The target was a nucleoside diphosphate kinase regulator from Sphingomonas. Its site was a patch of strands and adjoining loops that mixed charged and nonpolar side chains.

Target sequence: MYEVLTGGGERPPLHLGERESDLVSNLAVRAEHRQPLVAAMLLAEIDRAEIHDDANLPGDVVTLGATVKFVDERTARLRTVTLVLPGDANISLGRISILTPIGAALYGLSAGQTIDWPDRTGEQRRIRILAVEQPVRT

Starting antibody Fv: VH: QVQLQQWGAGLLKPSETLSLTCAVYGGSVSNYVWSWIRQPPGKGLEWIGEIYAGGSTNYNPSLKSRVTMSVDTSKNQFSLKVSSVTAADTAVYFCARESLTKDALDVWGKGTTVTVSS VL: QSVLTQPPSASGTPGQRVSISCSGSSSNIGSDDVWWYQQLPGTAPKLLIFKNNQRPSGVPDRFSGSKSGTSASLAISGLRSEDEADYYCAAGDDKEPEIVFGTGTKVTVL

Structure prediction before any mutation:
Amino acid sequence: MYEVLTGGGERPPLHLGERESDLVSNLAVRAEHRQPLVAAMLLAEIDRAEIHDDANLPGDVVTLGATVKFVDERTARLRTVTLVLPGDANISLGRISILTPIGAALYGLSAGQTIDWPDRTGEQRRIRILAVEQPVRT
Amino acid sequence: QVQLQQWGAGLLKPSETLSLTCAVYGGSVSNYVWSWIRQPPGKGLEWIGEIYAGGSTNYNPSLKSRVTMSVDTSKNQFSLKVSSVTAADTAVYFCARESLTKDALDVWGKGTTVTVSS
Amino acid sequence: QSVLTQPPSASGTPGQRVSISCSGSSSNIGSDDVWWYQQLPGTAPKLLIFKNNQRPSGVPDRFSGSKSGTSASLAISGLRSEDEADYYCAAGDDKEPEIVFGTGTKVTVL
């Protein structure tokens, strides 16, 4: 199941904030019945990640609320999205849910990293993170 | 809050390589997208290209064969090289930050004047 | 390089409204957002408008932008002497990985 979603490629090192990843873990557990593949992907990635205090997380790591520019290396298409919780998703505003295949794939990656990941149709994609912009914290 | 400081050699002879550096203060070069723009004397702005933290680049097609950009994350800097310069490369060169959320160049360096002699 | 066309100059007296046009094509303004930069004499450009009509923090609301078809416009209402500057529009291009700047408009306050 997990290998199919990642395409069997190398999984890059992940870095996550402790408090945020606890919240994301709880979200994934609650979603297991309706989205078992995405929840399994997300929980497995969180389990293998290096955990930091949220304040010590490197600024180029994809977190909730981050805006990410990435390229699909197969098609050379550039995409810019903001990673959000499911309730905040809005595709017309570029806000994608962390409970989607691409949202789960982006979480915890850093600028410059590449991952092989299935899209919503199950087609394998090679995604490279070009840039990350953290939200302005109020 | 984010500030850009740029430097490099200002006087070059034809065929030399232009080399400019931009240092980022109050933020990280590993975030955002980083660009170089030039402005010949008395003329408008010309985008040279952009670089991402992972080293990927997009260059102005008319300059692509002569342009190289790089990022040094350990020094929090990014750089521009333009090979085989001519008098047409005389300009003020600016570094700039592209905000992903604004999709725009929202922080600019003060500029470096580069003159290519005859 | 591809070109967005602007009038070379525009002028007004203090308090008037000045508009600057920016003409492009279906591959740039017609398919991408437009942004505007202000360049005061002897300085680097400064972002004035992004995403067609949005202002960064610190830019007064007397600056406004609009876009229609393959053209964009910047308006300066309540013109002030400090608005005397060069103004450039910019857009991306859907055919090439390039930022395209306009030819620039010098605004003079009479």

The site included target T67 to K69, L78, R128 and L130 to E133 in strands, and G59, D60 and A111 in loops. Antibody residues are marked heavy or light and numbered sequentially along each chain. All structures and binding outcomes described here were computed, not measured.

## Round 1: heavy 33 and 52

Heavy V33Y with heavy Y52W ranked far worse than the starting design. Heavy V33 in CDR-H1 had grazed target K69 and A131, while heavy Y52 in CDR-H2 lay against target K69 and L130. The variant could not be placed reliably, so crowding by the larger rings was only a possible explanation. The starting design remained the current lead.

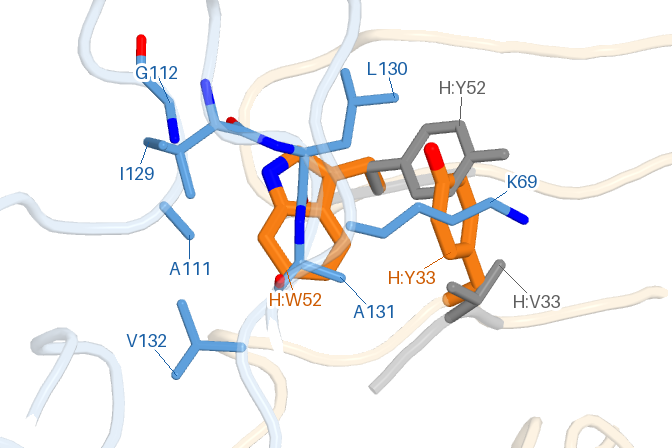
Heavy V33Y and Y52W overlaid on the earlier pose near target K69, L130 and A131, with old side chains gray, new ones orange and target residues blue. Throughout, dashed lines are the polar contacts of just the one model drawn; the text follows the consensus of the predictions, so the two can differ.

## Round 2: heavy 32 and 57

Heavy Y32S and T57A were predicted to weaken binding and were dropped. Heavy Y32 had rested on target E133 and shared a backbone hydrogen bond with target V132, whereas heavy T57 had no consistent contact. Serine could keep a backbone bond but offered little packing surface, though no dependable pose emerged to check this reading.

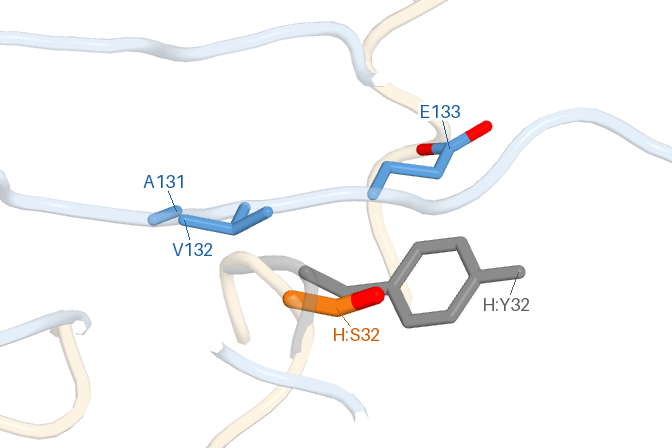
Heavy Y32S beside target A131, V132 and E133.

## Round 3: heavy 54 and 101

With heavy G54D and T101I, the modelled interface improved greatly. In CDR-H2, glycine had only brushed target G112 and L130; aspartate packed against target R128 and formed a salt bridge with it, while heavy S56 lost its hydrogen bond to that arginine.

In CDR-H3, isoleucine gave up threonine's side-chain hydrogen bond to target E133 and its packing against target T67, but kept the backbone bond and packing with E133. The new charge pair was a plausible source of the gain, although neither mutation was tested alone. Both entered the current lead.

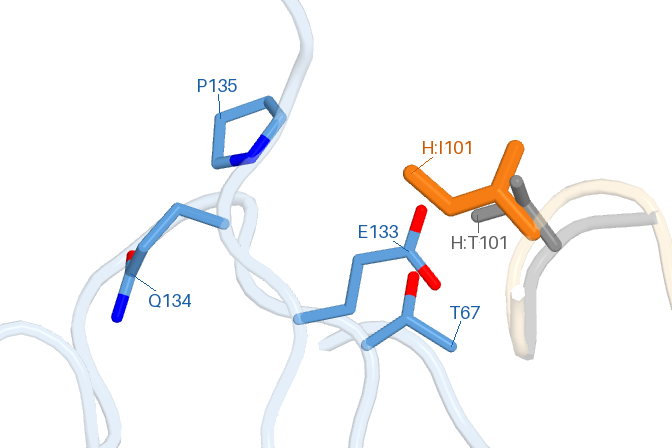
Heavy T101I with target T67, E133 and P135.

## Round 4: heavy 101 and light 98

Heavy I101R plus light E98D ranked worse than the current lead. Arginine retained the contacts with target E133, reached target P135 and hydrogen-bonded to the backbone of target G65. However, the CDR-L3 salt bridge from light E98 to target K69 disappeared, probably because aspartate was too short, and heavy L100 stopped packing against target V132. The added contacts apparently did not offset these losses.

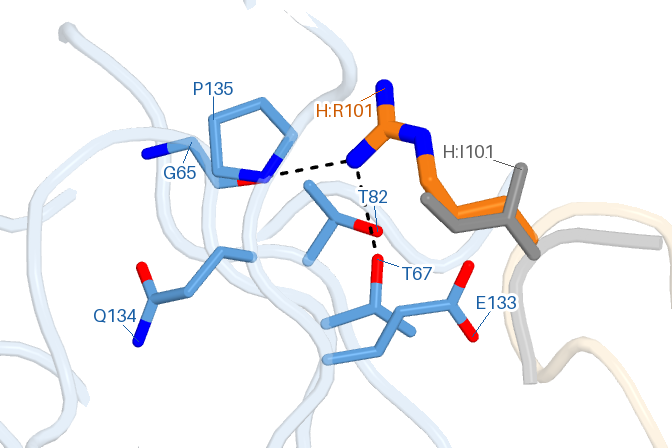
Heavy I101R among target G65, E133 and P135.

## Round 5: heavy 56 and 101

The modelled interface deteriorated sharply with heavy S56T and I101F. Heavy position 56 made only glancing contact before and after. Phenylalanine kept the backbone hydrogen bond to target E133 but lost isoleucine's packing there, suggesting that a flat ring fitted less well than a compact, branched side chain.

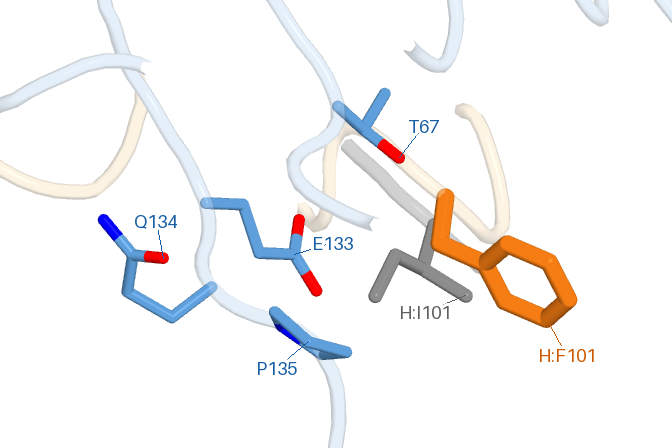
Heavy I101F near target T67, E133 and P135.

## Round 6: heavy 32 and 101

Heavy Y32H and I101Y together ranked far worse. Histidine still leaned on target E133, but tyrosine at heavy 101 kept only the backbone bond, as phenylalanine had. Heavy N31 also lost its hydrogen bonds to the backbones of target G59 and V132. A salt bridge gained between heavy E98 and target K69 evidently did not compensate.

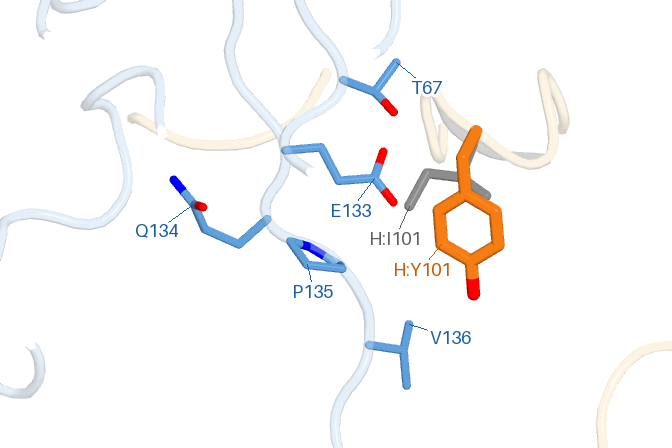
Heavy I101Y alongside target T67 and E133 to V136.

## Round 7: heavy 100 and light 98

Predicted binding weakened greatly with heavy L100N and light E98P, and the variant had no trustworthy pose. In the current lead, heavy L100 nestled between target T67 to K69 and A131 to E133, with a backbone hydrogen bond to E133. Polar asparagine probably filled that space poorly, while proline removed the charge that light E98 had paired with target K69.

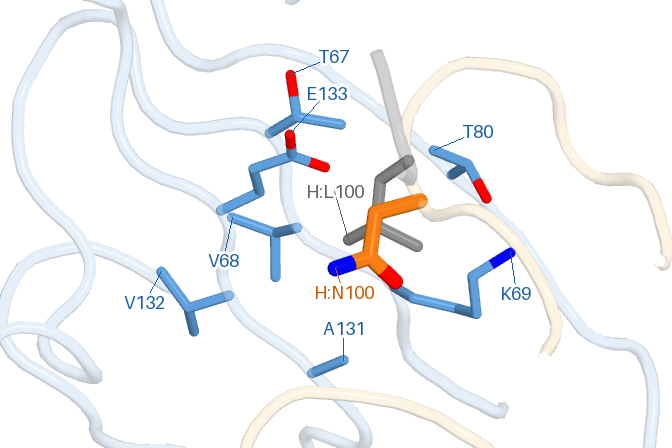
Heavy L100N amid target T67 to K69 and A131 to E133.

## Round 8: heavy 31 and 101

Combining heavy N31F with heavy I101L gave a design that ranked far worse. Heavy N31 had hydrogen-bonded to the backbones of target G59 and V132 and packed against target D60, a polar role that phenylalanine's ring could not reproduce. Leucine also shifted the branching beside target E133. With the variant's placement uncertain, neither effect could be traced.

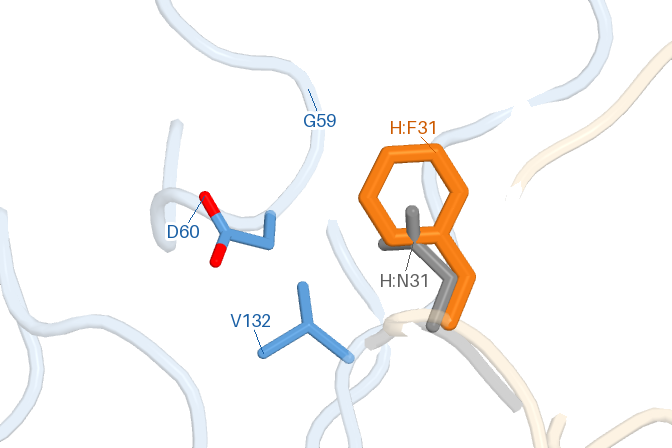
Heavy N31F facing target G59, D60 and V132.

## Round 9: heavy 31, 32 and 52

Heavy N31V, Y32H and Y52Q were predicted to weaken binding substantially. They removed the amide beside the backbones of target G59 and V132, altered the ring on target E133, and took away the ring against target K69 and L130. Polar anchoring and packing may both have suffered, but the model settled on no clear arrangement.

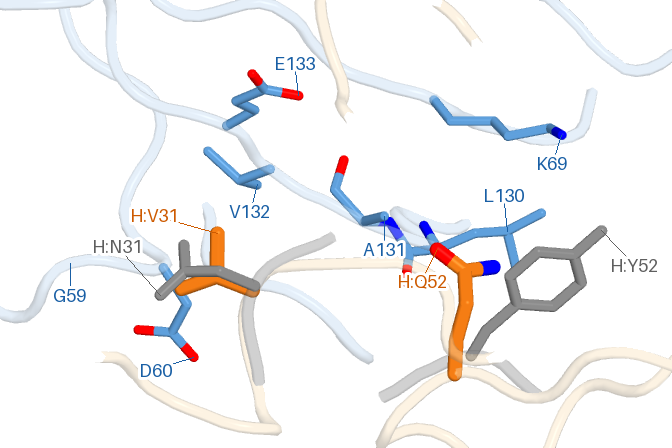
Heavy N31V and Y52Q superimposed on the earlier pose, with target G59, D60, K69, L130 and V132.

## Round 10: heavy 30 and 53

Heavy S30R with heavy A53V ranked better and was carried forward. Serine had simply packed against target D60; arginine kept that contact and added a salt bridge to D60 and a hydrogen bond to the backbone of target A111. Valine packed against A111, which alanine had scarcely reached, and heavy Y52 gained a hydrogen bond to target K69. Complementary charge and modest extra bulk both seemed to suit these target loops, though their shares were not separated.

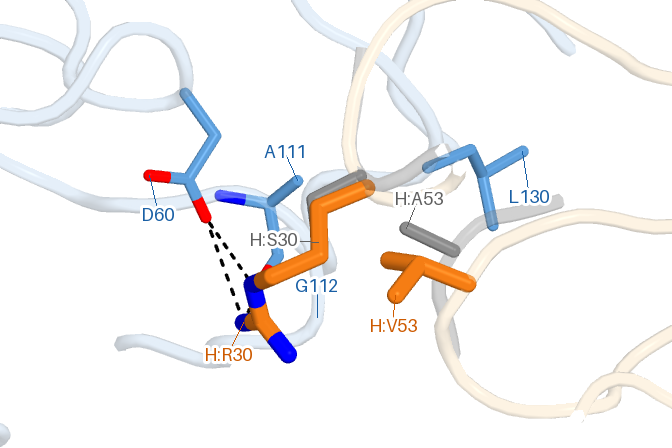
Heavy S30R and A53V near target D60, A111, G112 and L130.

## Round 11: heavy 32 and 101

Heavy Y32G and the reversion heavy I101T made the modelled interface deteriorate. Glycine lost tyrosine's packing on target E133 and its backbone bond to target V132, perhaps by loosening CDR-H1. Threonine regained contact with target T67 and a side-chain hydrogen bond to E133, but lost the backbone bond. Heavy N31 also let go of V132, and heavy E98 took over from heavy E50 in a salt bridge with target K69.

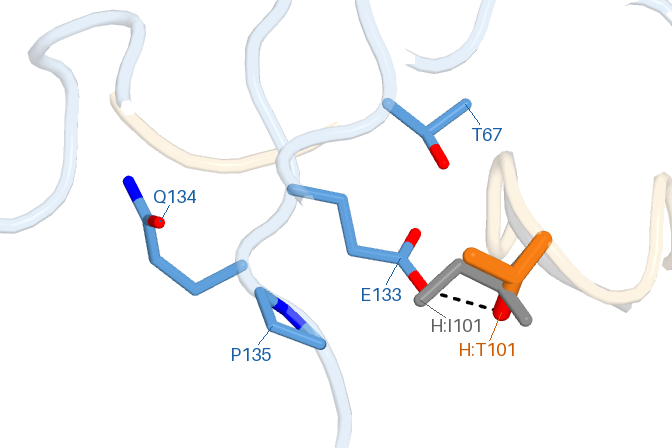
Heavy I101T beside target T67, E133 and P135.

## Round 12: heavy 31 and 106

The pair heavy N31T and D106N ranked worse. Threonine packed against target G59 and D60 but lacked asparagine's hydrogen bonds to the backbones of target G59 and V132. Heavy position 106 had no lasting target contact in either form, so the missing bonds were the likelier cause: a small polar side chain was apparently no substitute for the amide.

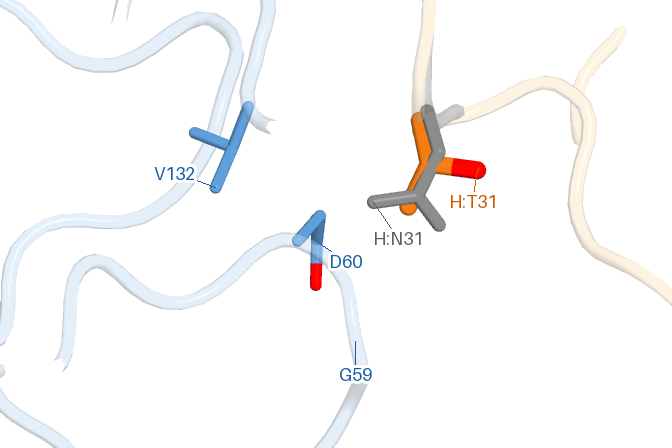
Heavy N31T with target G59, D60 and V132.

## Round 13: heavy 58 and 105, light 97

Heavy N58I, heavy L105I and light P97K were predicted to strengthen binding, and all joined the current lead. Heavy position 58 only skimmed target L78 before and after, and the other positions made no stable contact with the target. The contacts did not explain the gain.

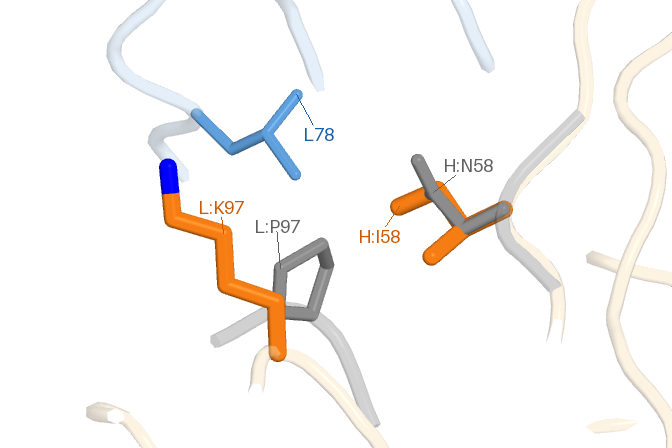
Heavy N58I and light P97K shown with target L78.

## Round 14: heavy 31, 33 and 50

A variant carrying heavy N31L, V33Y and E50W ranked far worse and could not be positioned with confidence. Leucine lacked the hydrogen-bonding amide of heavy N31, and tryptophan could not replace the salt bridge from heavy E50 to target K69. Tyrosine again added bulk where heavy V33 had just reached target A131. Any of these could have contributed.

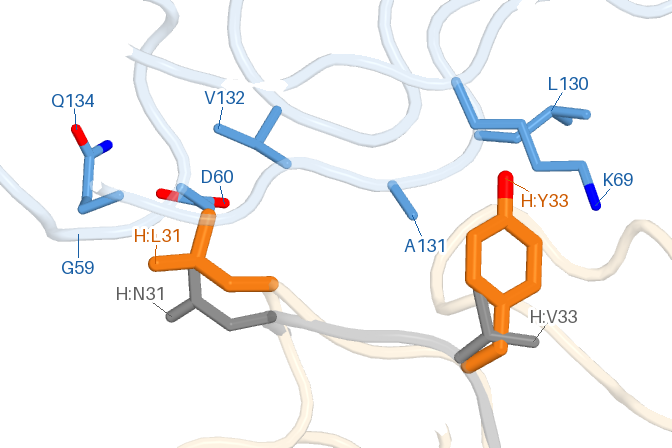
Heavy N31L and V33Y laid over the earlier pose, near target G59, D60, K69, A131 and V132.

## Round 15: heavy 52 and 58

Heavy Y52W and I58W brought a large drop in predicted binding. Heavy Y52 had hydrogen-bonded to target K69 while packing against K69 and L130, and heavy I58 had sat at the fringe of target L78. No reliable pose resulted, but losing the tyrosine hydroxyl and fitting bulky rings into CDR-H2 were both plausible costs.

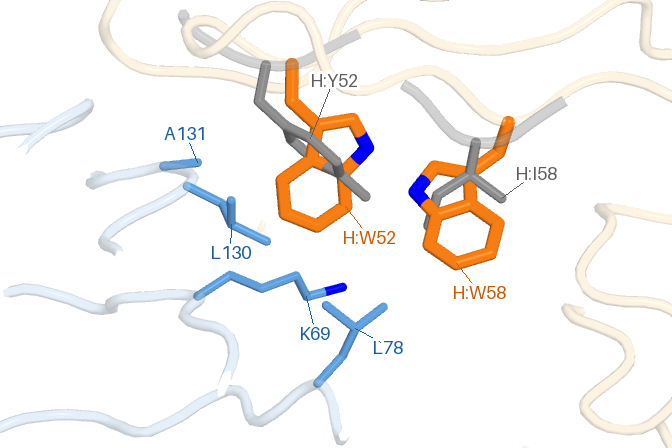
Heavy Y52W and I58W around target K69, L78 and L130.

## Round 16: heavy 30 and 33

Heavy R30N with heavy V33L ranked far worse. Asparagine barely reached target D60 and A111, forfeiting arginine's salt bridge, packing and hydrogen bond. Leucine made only marginal contact with target K69 and A131, and heavy S56 lost the hydrogen bond to target R128 that the current lead had recovered. The result fitted a preference for a long, positive side chain at heavy 30, without isolating it.

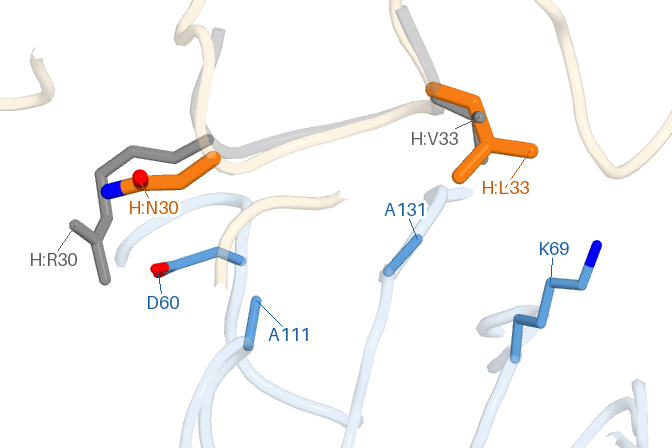
Heavy R30N and V33L with target D60, K69, A111 and A131.

## The resulting design and what the predictions favored

The best design came from round 13. It carried heavy S30R, A53V, G54D, N58I, T101I and L105I with light P97K, ranked far better than the start, and had a confidently predicted interface.

Final sequence: VH: QVQLQQWGAGLLKPSETLSLTCAVYGGSVRNYVWSWIRQPPGKGLEWIGEIYVDGSTIYNPSLKSRVTMSVDTSKNQFSLKVSSVTAADTAVYFCARESLIKDAIDVWGKGTTVTVSS VL: QSVLTQPPSASGTPGQRVSISCSGSSSNIGSDDVWWYQQLPGTAPKLLIFKNNQRPSGVPDRFSGSKSGTSASLAISGLRSEDEADYYCAAGDDKEKEIVFGTGTKVTVL

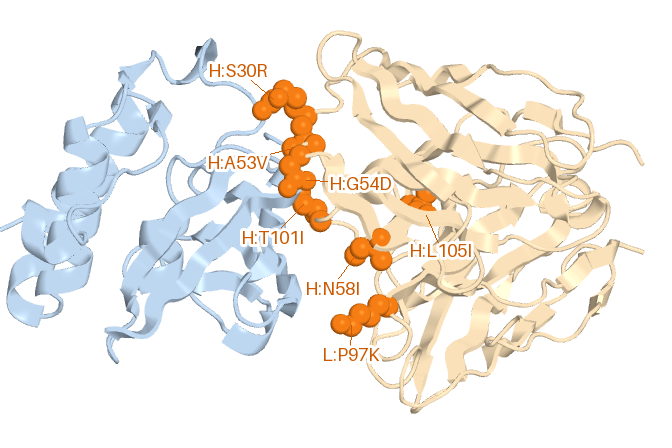
The whole final complex, with the target pale blue, the antibody pale orange and side chains that differ from the start as orange spheres.

Every round combined mutations, so preferences at single positions remained inferences. The predictions favored aliphatic side chains in CDR-H3: heavy L100 spanning the target strands and heavy I101 against target E133. Both made backbone hydrogen bonds with E133, supported by a hydrogen bond from heavy S99.

Around this center, they favored matched charges: heavy R30 for target D60, heavy D54 for target R128 with heavy S56 assisting, and heavy E50 for target K69. Light E98 also paired with K69 in an earlier lead, and both variants that replaced it ranked lower. The preferred design kept an amide at heavy 31 for the backbones of target G59 and V132, tyrosine at heavy 32 against target E133, and tyrosine at heavy 52 against target K69 and L130. It added a small hydrophobic contact from heavy V53 to target A111.

The predictions disfavored variants with aromatic rings at heavy 101, larger side chains at heavy 33, tryptophan in CDR-H2, a polar residue at heavy 100, or any tested replacement of heavy N31, Y32 or Y52. They favored keeping that core and reaching the charged target residues at its edges.